The target, a DUF1874 domain-containing protein from Acidithiobacillaceae: MTIYLFNTAILTDYGTWRLSGPVAVTAVQELLHEGFQSAIGHQTTADYLTEILQLPIPLARIDAHLQVGDRAIVYRLHERQREGHLLSLAELRSTPFSFALLERLI

The starting binder, a nanobody (VHH): DVQLVESGGGLVQAGGSLGLSCAASGTDFNIIYKGWYRQAPGKQREMVATSNSGLKAYYADSAKGRFTISRDNAKNTVYLQMNSLKPEDTAVYYCNYMIPDDDGRYIPYWGQGTQVTVSS

The site on the target spans helices (Leu32, His33, Glu34, Gln43, Asp47, Thr50, Arg93), strands (Ile3, Tyr4, Phe36, Gln37, Ser38) and loops (Thr2, Gly35, Gln54, Leu55, Pro56, Pro58, Ala60). Numbering runs sequentially along each chain rather than following an antibody scheme.

Every swap is made in the binder, and each mutant is compared with the working design, the best so far. All structures and binding changes are computed predictions, not experimental observations.

## Mutant 1

What happens with Tyr58 to Leu and Pro108 to Phe? The pair is predicted to be highly advantageous. The starting nanobody has no reliably modelled binding position, but now Leu58 in CDR2 rests against target Thr50, and Phe108 in CDR3 meets target His33, Phe36 and Leu55. An aromatic ring plausibly suits that largely nonpolar patch, though either swap could drive the gain. Both are kept.

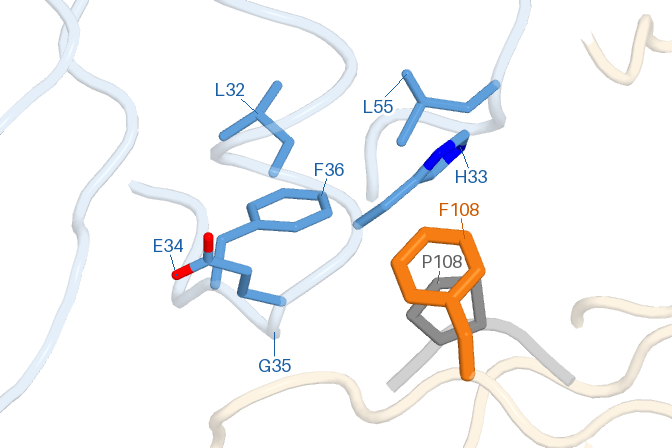
Pro108 to Phe, with the old side chain gray, the new one orange, and target residues including His33, Phe36 and Leu55 blue. Dashes in these pictures mark polar contacts in a single prediction; the discussion ignores those that don't recur across predictions.

## Mutant 2

How do Thr50 to Tyr and Phe108 to Ser fare? They come out far behind in the prediction. In the working design, binder Thr50 in CDR2 touches target Pro56, and Phe108 covers the nonpolar patch. The mutant cannot be placed with confidence, perhaps because tyrosine crowds the proline or small, polar serine leaves the patch bare.

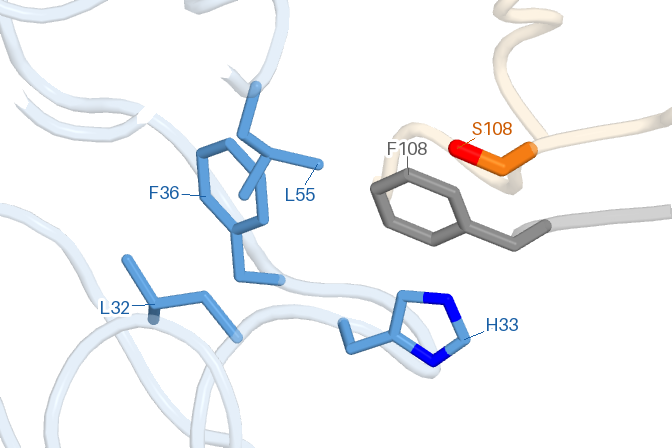
Phe108 to Ser beside target Leu32, His33, Phe36 and Leu55.

## Mutant 3

What about Tyr33 to Trp with Arg105 to Ser? This mutant is predicted to bind far more weakly. Before the swaps, Tyr33 in CDR1 lies against target Pro56 and Pro58, and Arg105 in CDR3 against target Gly35 and Phe36. Afterward no convincing complex emerges, so the effects of enlarging one side chain and shortening the other remain unclear.

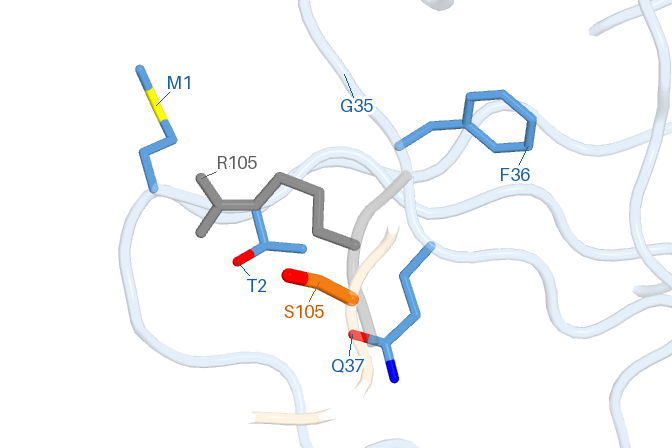
Arg105 to Ser, overlaid on the earlier pose, near target Gly35 and Phe36.

## Mutant 4

What does Ile107 to Tyr do alone? It comes out ahead in the prediction and joins the working design. Isoleucine at this CDR3 position only grazes target Gly35, whereas tyrosine settles against it. Glycine has no side chain, so a flat ring can probably lie close to its backbone.

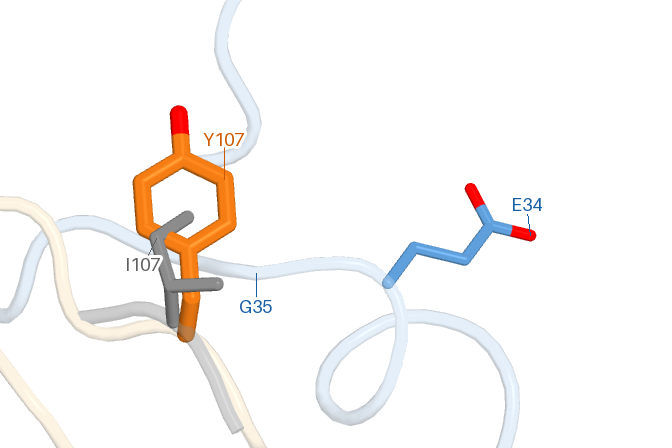
Ile107 to Tyr beside target Glu34 and Gly35.

## Mutant 5

What follows from Gly104 to Glu and Tyr106 to Ile? These CDR3 swaps are predicted to be severely damaging. Gly104 brushes target Phe36 and Gln37, while Tyr106 touches target Pro58 and forms a backbone-to-backbone hydrogen bond with target Phe36. The mutant's placement is uncertain. Losing glycine's flexibility or adding a branched side chain may distort the loop that presents this bond.

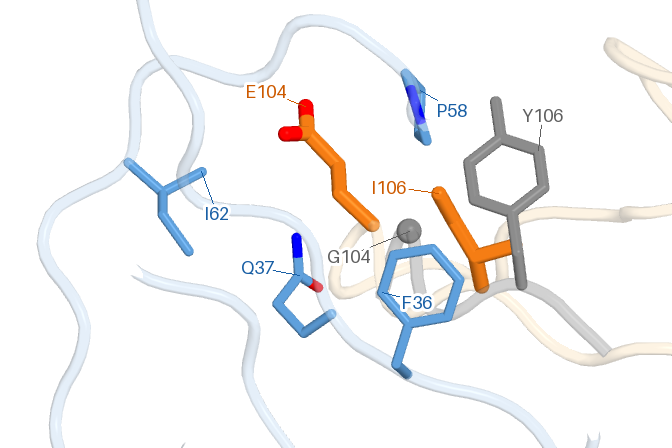
Tyr106 to Ile and Gly104 to Glu near target Phe36, Gln37 and Pro58.

## Mutant 6

How does the binder take Tyr107 to Arg and Phe108 to Thr? Predicted binding is much weaker. The swaps remove the rings lying on target Gly35 and on target His33, Phe36 and Leu55, and no dependable pose remains. The polar replacements probably cover these surfaces poorly.

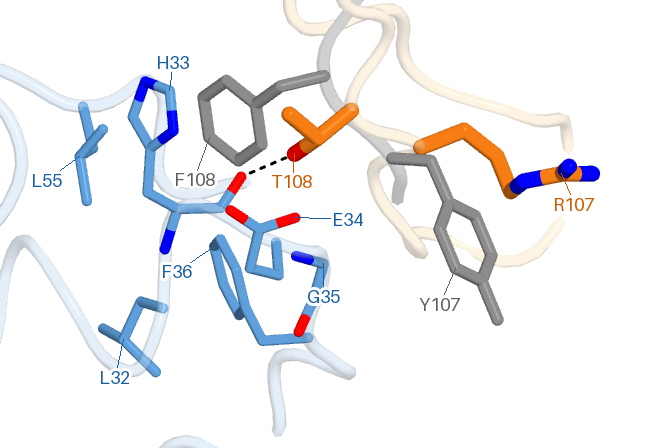
Phe108 to Thr and Tyr107 to Arg near target His33, Gly35, Phe36 and Leu55.

## Mutant 7

Where do Met98 to Gly and Phe108 to Trp lead? The mutant falls far behind in the prediction. Met98 in CDR3 spans target Phe36, Pro56 and Pro58, which glycine has no side chain to reach. Tryptophan keeps position 108 aromatic but may be too large. With no trustworthy model of the complex, either could be responsible.

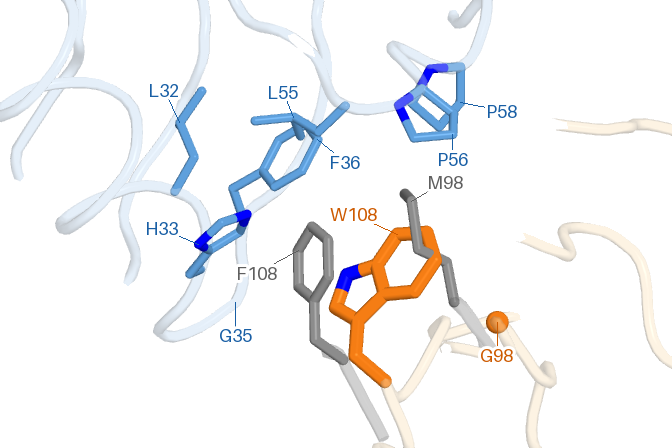
Phe108 to Trp and Met98 to Gly, overlaid on the earlier pose, near target His33, Phe36, Leu55 and Pro56.

## Mutant 8

What is the effect of Leu58 to Tyr with Tyr106 to Phe? It is predicted to be very damaging. Yet Phe106 retains the backbone bond to target Phe36 and the contact with target Pro58. The restored Tyr58 touches target Glu51 as well as Thr50, and binder Met47 picks up target Leu55. These contacts do not explain the loss.

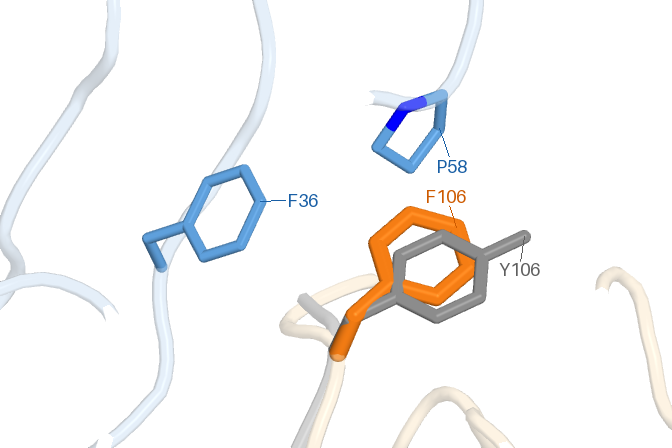
Tyr106 to Phe beside target Phe36 and Pro58.

## Mutant 9

How do Tyr33 to Arg and Arg105 to His compare? They finish far behind in the prediction. In the working design, Tyr33 lies on target Pro56 and Pro58, while Arg105 touches target Phe36 and hydrogen-bonds to target Thr2. The mutant has no clear pose, possibly because a charge suits the prolines poorly or histidine fails to replace arginine's contacts.

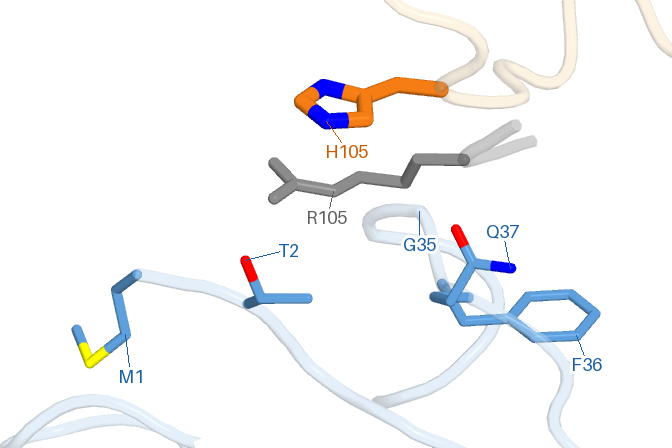
Arg105 to His, overlaid on the earlier pose, near target Thr2 and Phe36.

## Mutant 10

What if Tyr33 to Arg comes with Tyr106 to Asp? Binding is predicted to be far weaker. Both tyrosines contact target Pro58, and with them replaced the binder cannot be positioned reliably. Burying charged groups against this nonpolar ring is likely to be costly.

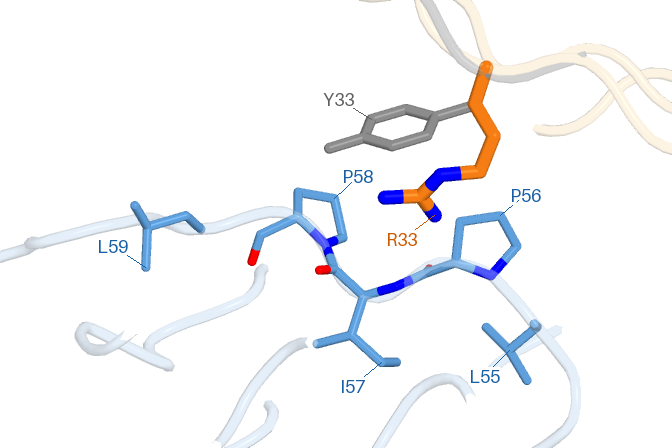
Tyr33 to Arg, overlaid on the earlier pose, near target Pro56 and Pro58.

## Mutant 11

What comes of Lys56 to Arg and Met98 to Leu? The mutant is predicted to bind more tightly, and both swaps carry forward. Lys56 in CDR2 has no steady partner, whereas Arg56 touches target Gln43 and forms a salt bridge with target Asp47. Leu98 keeps methionine's contacts with target Pro56 and Pro58 but releases Phe36.

Elsewhere, binder Tyr33 leaves target Pro56 and hydrogen-bonds to the backbone of target Leu59, while binder Tyr37 trades a hydrogen bond to target Gln54 for packing against Gln54 and Leu55. The salt bridge is a plausible source of the gain, but neither swap is tested alone.

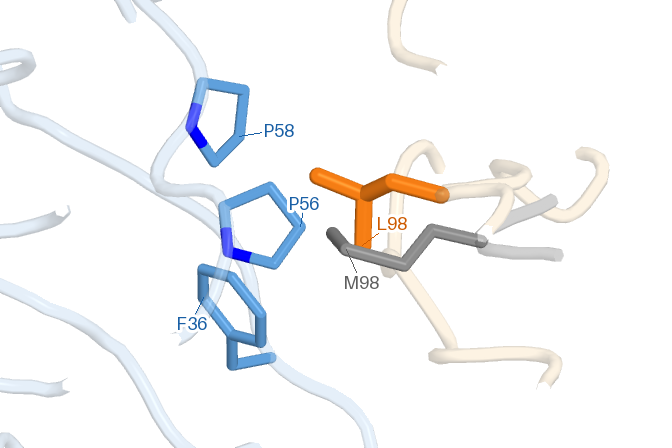
Met98 to Leu beside target Phe36, Pro56 and Pro58.

## Mutant 12

How about Gly104 to Leu with Phe108 to Thr? The pair is predicted to be strongly damaging. Phe108 by now contacts target Leu32, His33, Phe36, Leu55 and Pro56, while Gly104 skims target Phe36 and Gln37. No reliable arrangement survives. Threonine may be too small for that patch, or leucine may strain the loop.

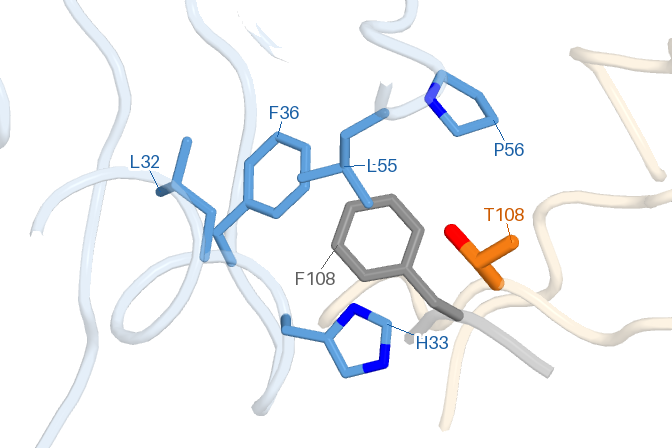
Phe108 to Thr among target Leu32, His33, Phe36, Leu55 and Pro56.

## Mutant 13

What does Asn30 to Ser do? It is predicted to be tolerated, with essentially no change, and the working design keeps Asn30. Neither side chain at this CDR1 position steadily touches the target, which probably explains the indifference. Binder Tyr33 exchanges its bond to target Leu59 for contact with target Pro56.

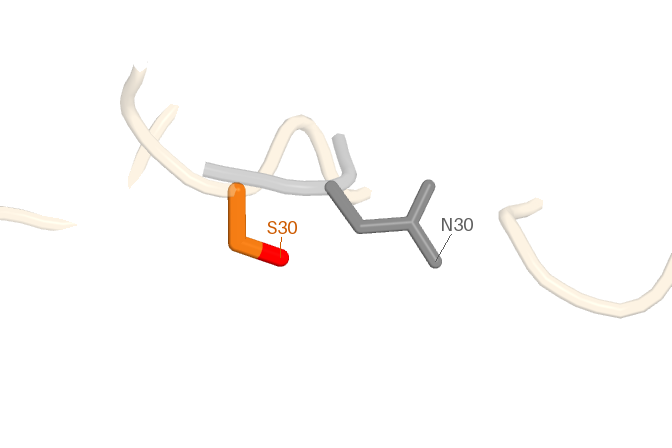
Asn30 to Ser, with no target residue near enough to draw.

## Mutant 14

How does Leu58 to Asn fare? It comes out far behind in the prediction. Leucine lies against target Asp47 and Thr50, whereas asparagine retains only Thr50. Binder Tyr37 and Asn96 also lose touch with target Pro56. Since leucine and asparagine are similar in size, this helix surface seems to favor leucine's nonpolar tip.

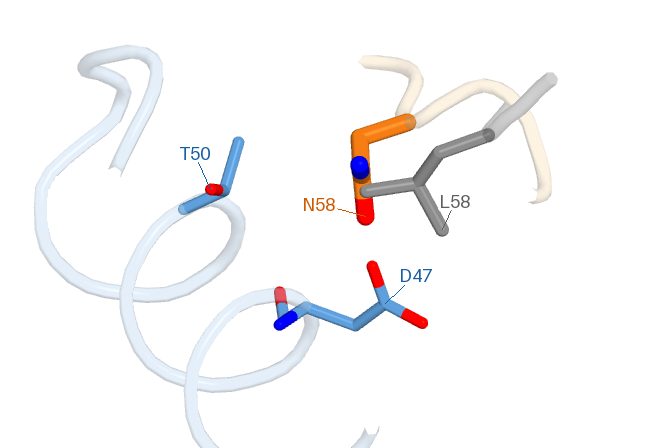
Leu58 to Asn beside target Asp47 and Thr50.

## Mutant 15

What happens with Leu98 to Phe? The mutant is predicted to bind much more weakly. The ring keeps target Pro56 and Pro58 and adds Phe36. However, binder Tyr37 stops packing against target Gln54, Leu55 and Pro56, and bonds to the Gln54 backbone instead. A rigid ring may disturb neighbors in a space that accommodates leucine or methionine.

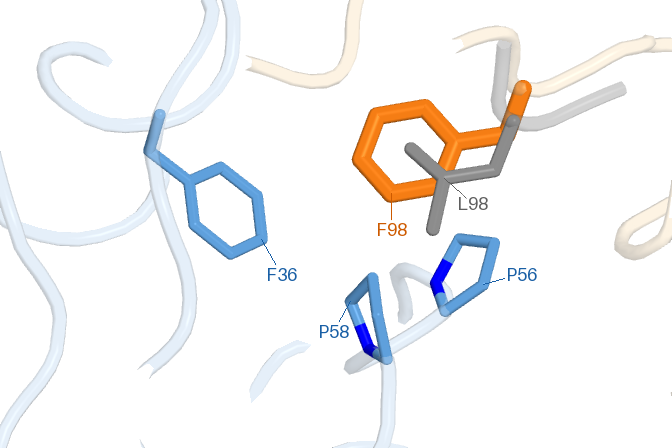
Leu98 to Phe beside target Phe36, Pro56 and Pro58.

## Mutant 16

Where do Tyr33 to Thr and Arg105 to Trp lead? They are predicted to be advantageous and enter the working design. Trp105 preserves arginine's contacts with target Thr2, Phe36 and Gln37 and also reaches target Tyr4. Thr33 touches target Pro56, giving up tyrosine's hold on target Pro58 and Leu59, while binder Leu98 shifts from target Pro56 to Phe36. The broad indole may cover the target's strands better, though either swap could supply the benefit.

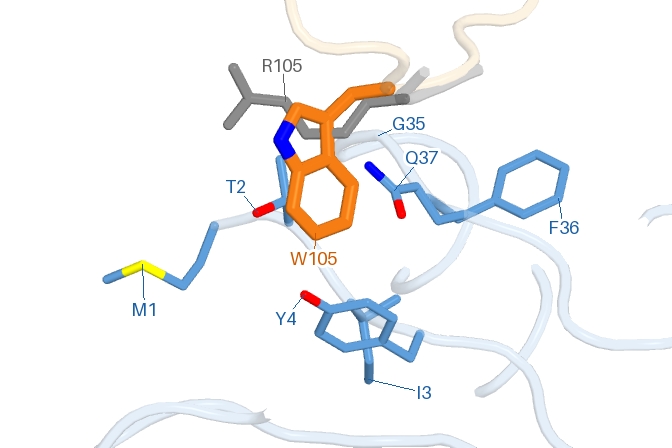
Arg105 to Trp near target Thr2, Tyr4, Phe36 and Gln37.

## Mutant 17

What about Arg56 to Trp with Tyr107 to Asn? The prediction puts this mutant far behind. Tryptophan cannot reproduce arginine's salt bridge with target Asp47, and asparagine lacks the ring that covers target Glu34 and Gly35. Either loss might explain why the complex is no longer modelled with confidence.

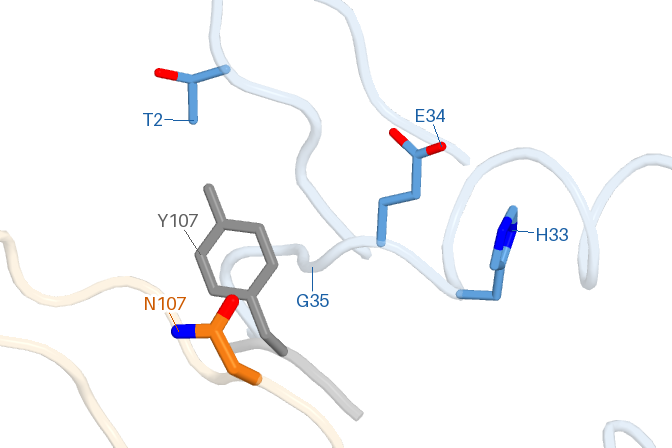
Tyr107 to Asn near target Glu34 and Gly35.

## Mutant 18

What follows from Leu58 to Ile and Tyr106 to Met? The pair is predicted to be highly damaging. Leu58 rests on target Asp47 and Thr50, while Tyr106 lies against target Phe36 and Pro58 and makes its backbone bond. The mutant finds no dependable placement. Both replacements are hydrophobic, which suggests that shape also matters at one or both positions.

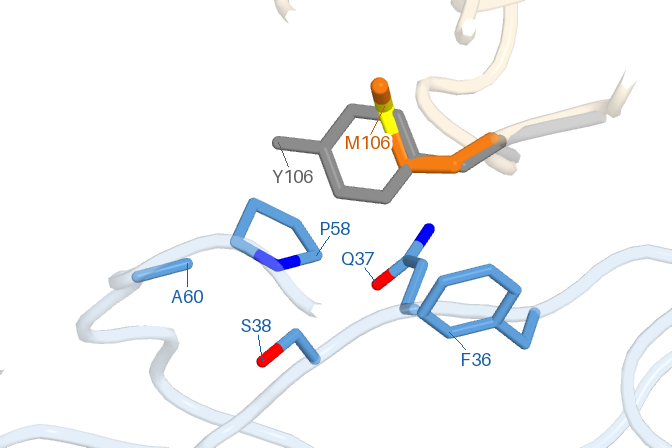
Tyr106 to Met, overlaid on the earlier pose, near target Phe36 and Pro58.

## What the target wants

The best design overall is mutant 16, far ahead of the start in the prediction and with a confidently modelled interface: DVQLVESGGGLVQAGGSLGLSCAASGTDFNIITKGWYRQAPGKQREMVATSNSGLRALYADSAKGRFTISRDNAKNTVYLQMNSLKPEDTAVYYCNYLIPDDDGWYYFYWGQGTQVTVSS

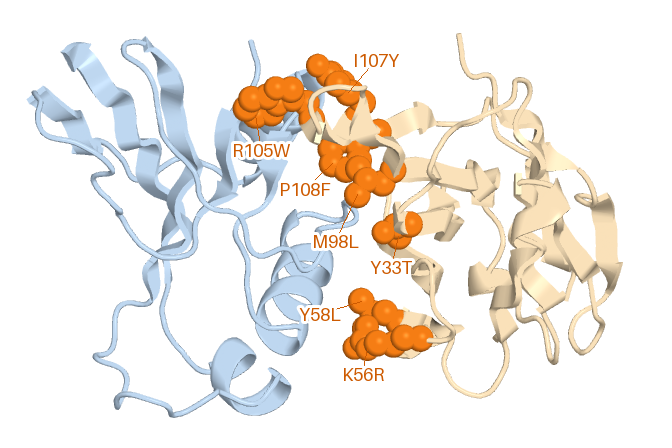
The whole final complex, with the target pale blue, the binder pale orange and side chains that differ from the start as orange spheres.

The predictions favor an aromatic CDR3 stretch around target Phe36. Binder Trp105 reaches target Tyr4, Tyr106 pairs with the backbone of target Phe36, Tyr107 covers target Gly35, and Phe108 fills the patch by target His33 and Leu55. Of these, only Tyr107 has its benefit isolated by a single swap.

They also favor leucine at binder positions 58 and 98 and, with less direct support, Arg56 opposite target Asp47 and Thr33 against target Pro56. Unchanged binder residues Tyr37, Met47, Asn96 and Trp110 complete the interface along target Gln54, Leu55 and Pro56, with Trp110 also hydrogen-bonding to target His33.

The clearest things to avoid in the binder are asparagine at 58 and phenylalanine at 98. Paired swaps also argue against replacing Tyr106, Phe108 or Gly104, and against placing charges beside the target's prolines. Shape appears to count for more than bulk, since a larger side chain can add a contact and still weaken predicted binding.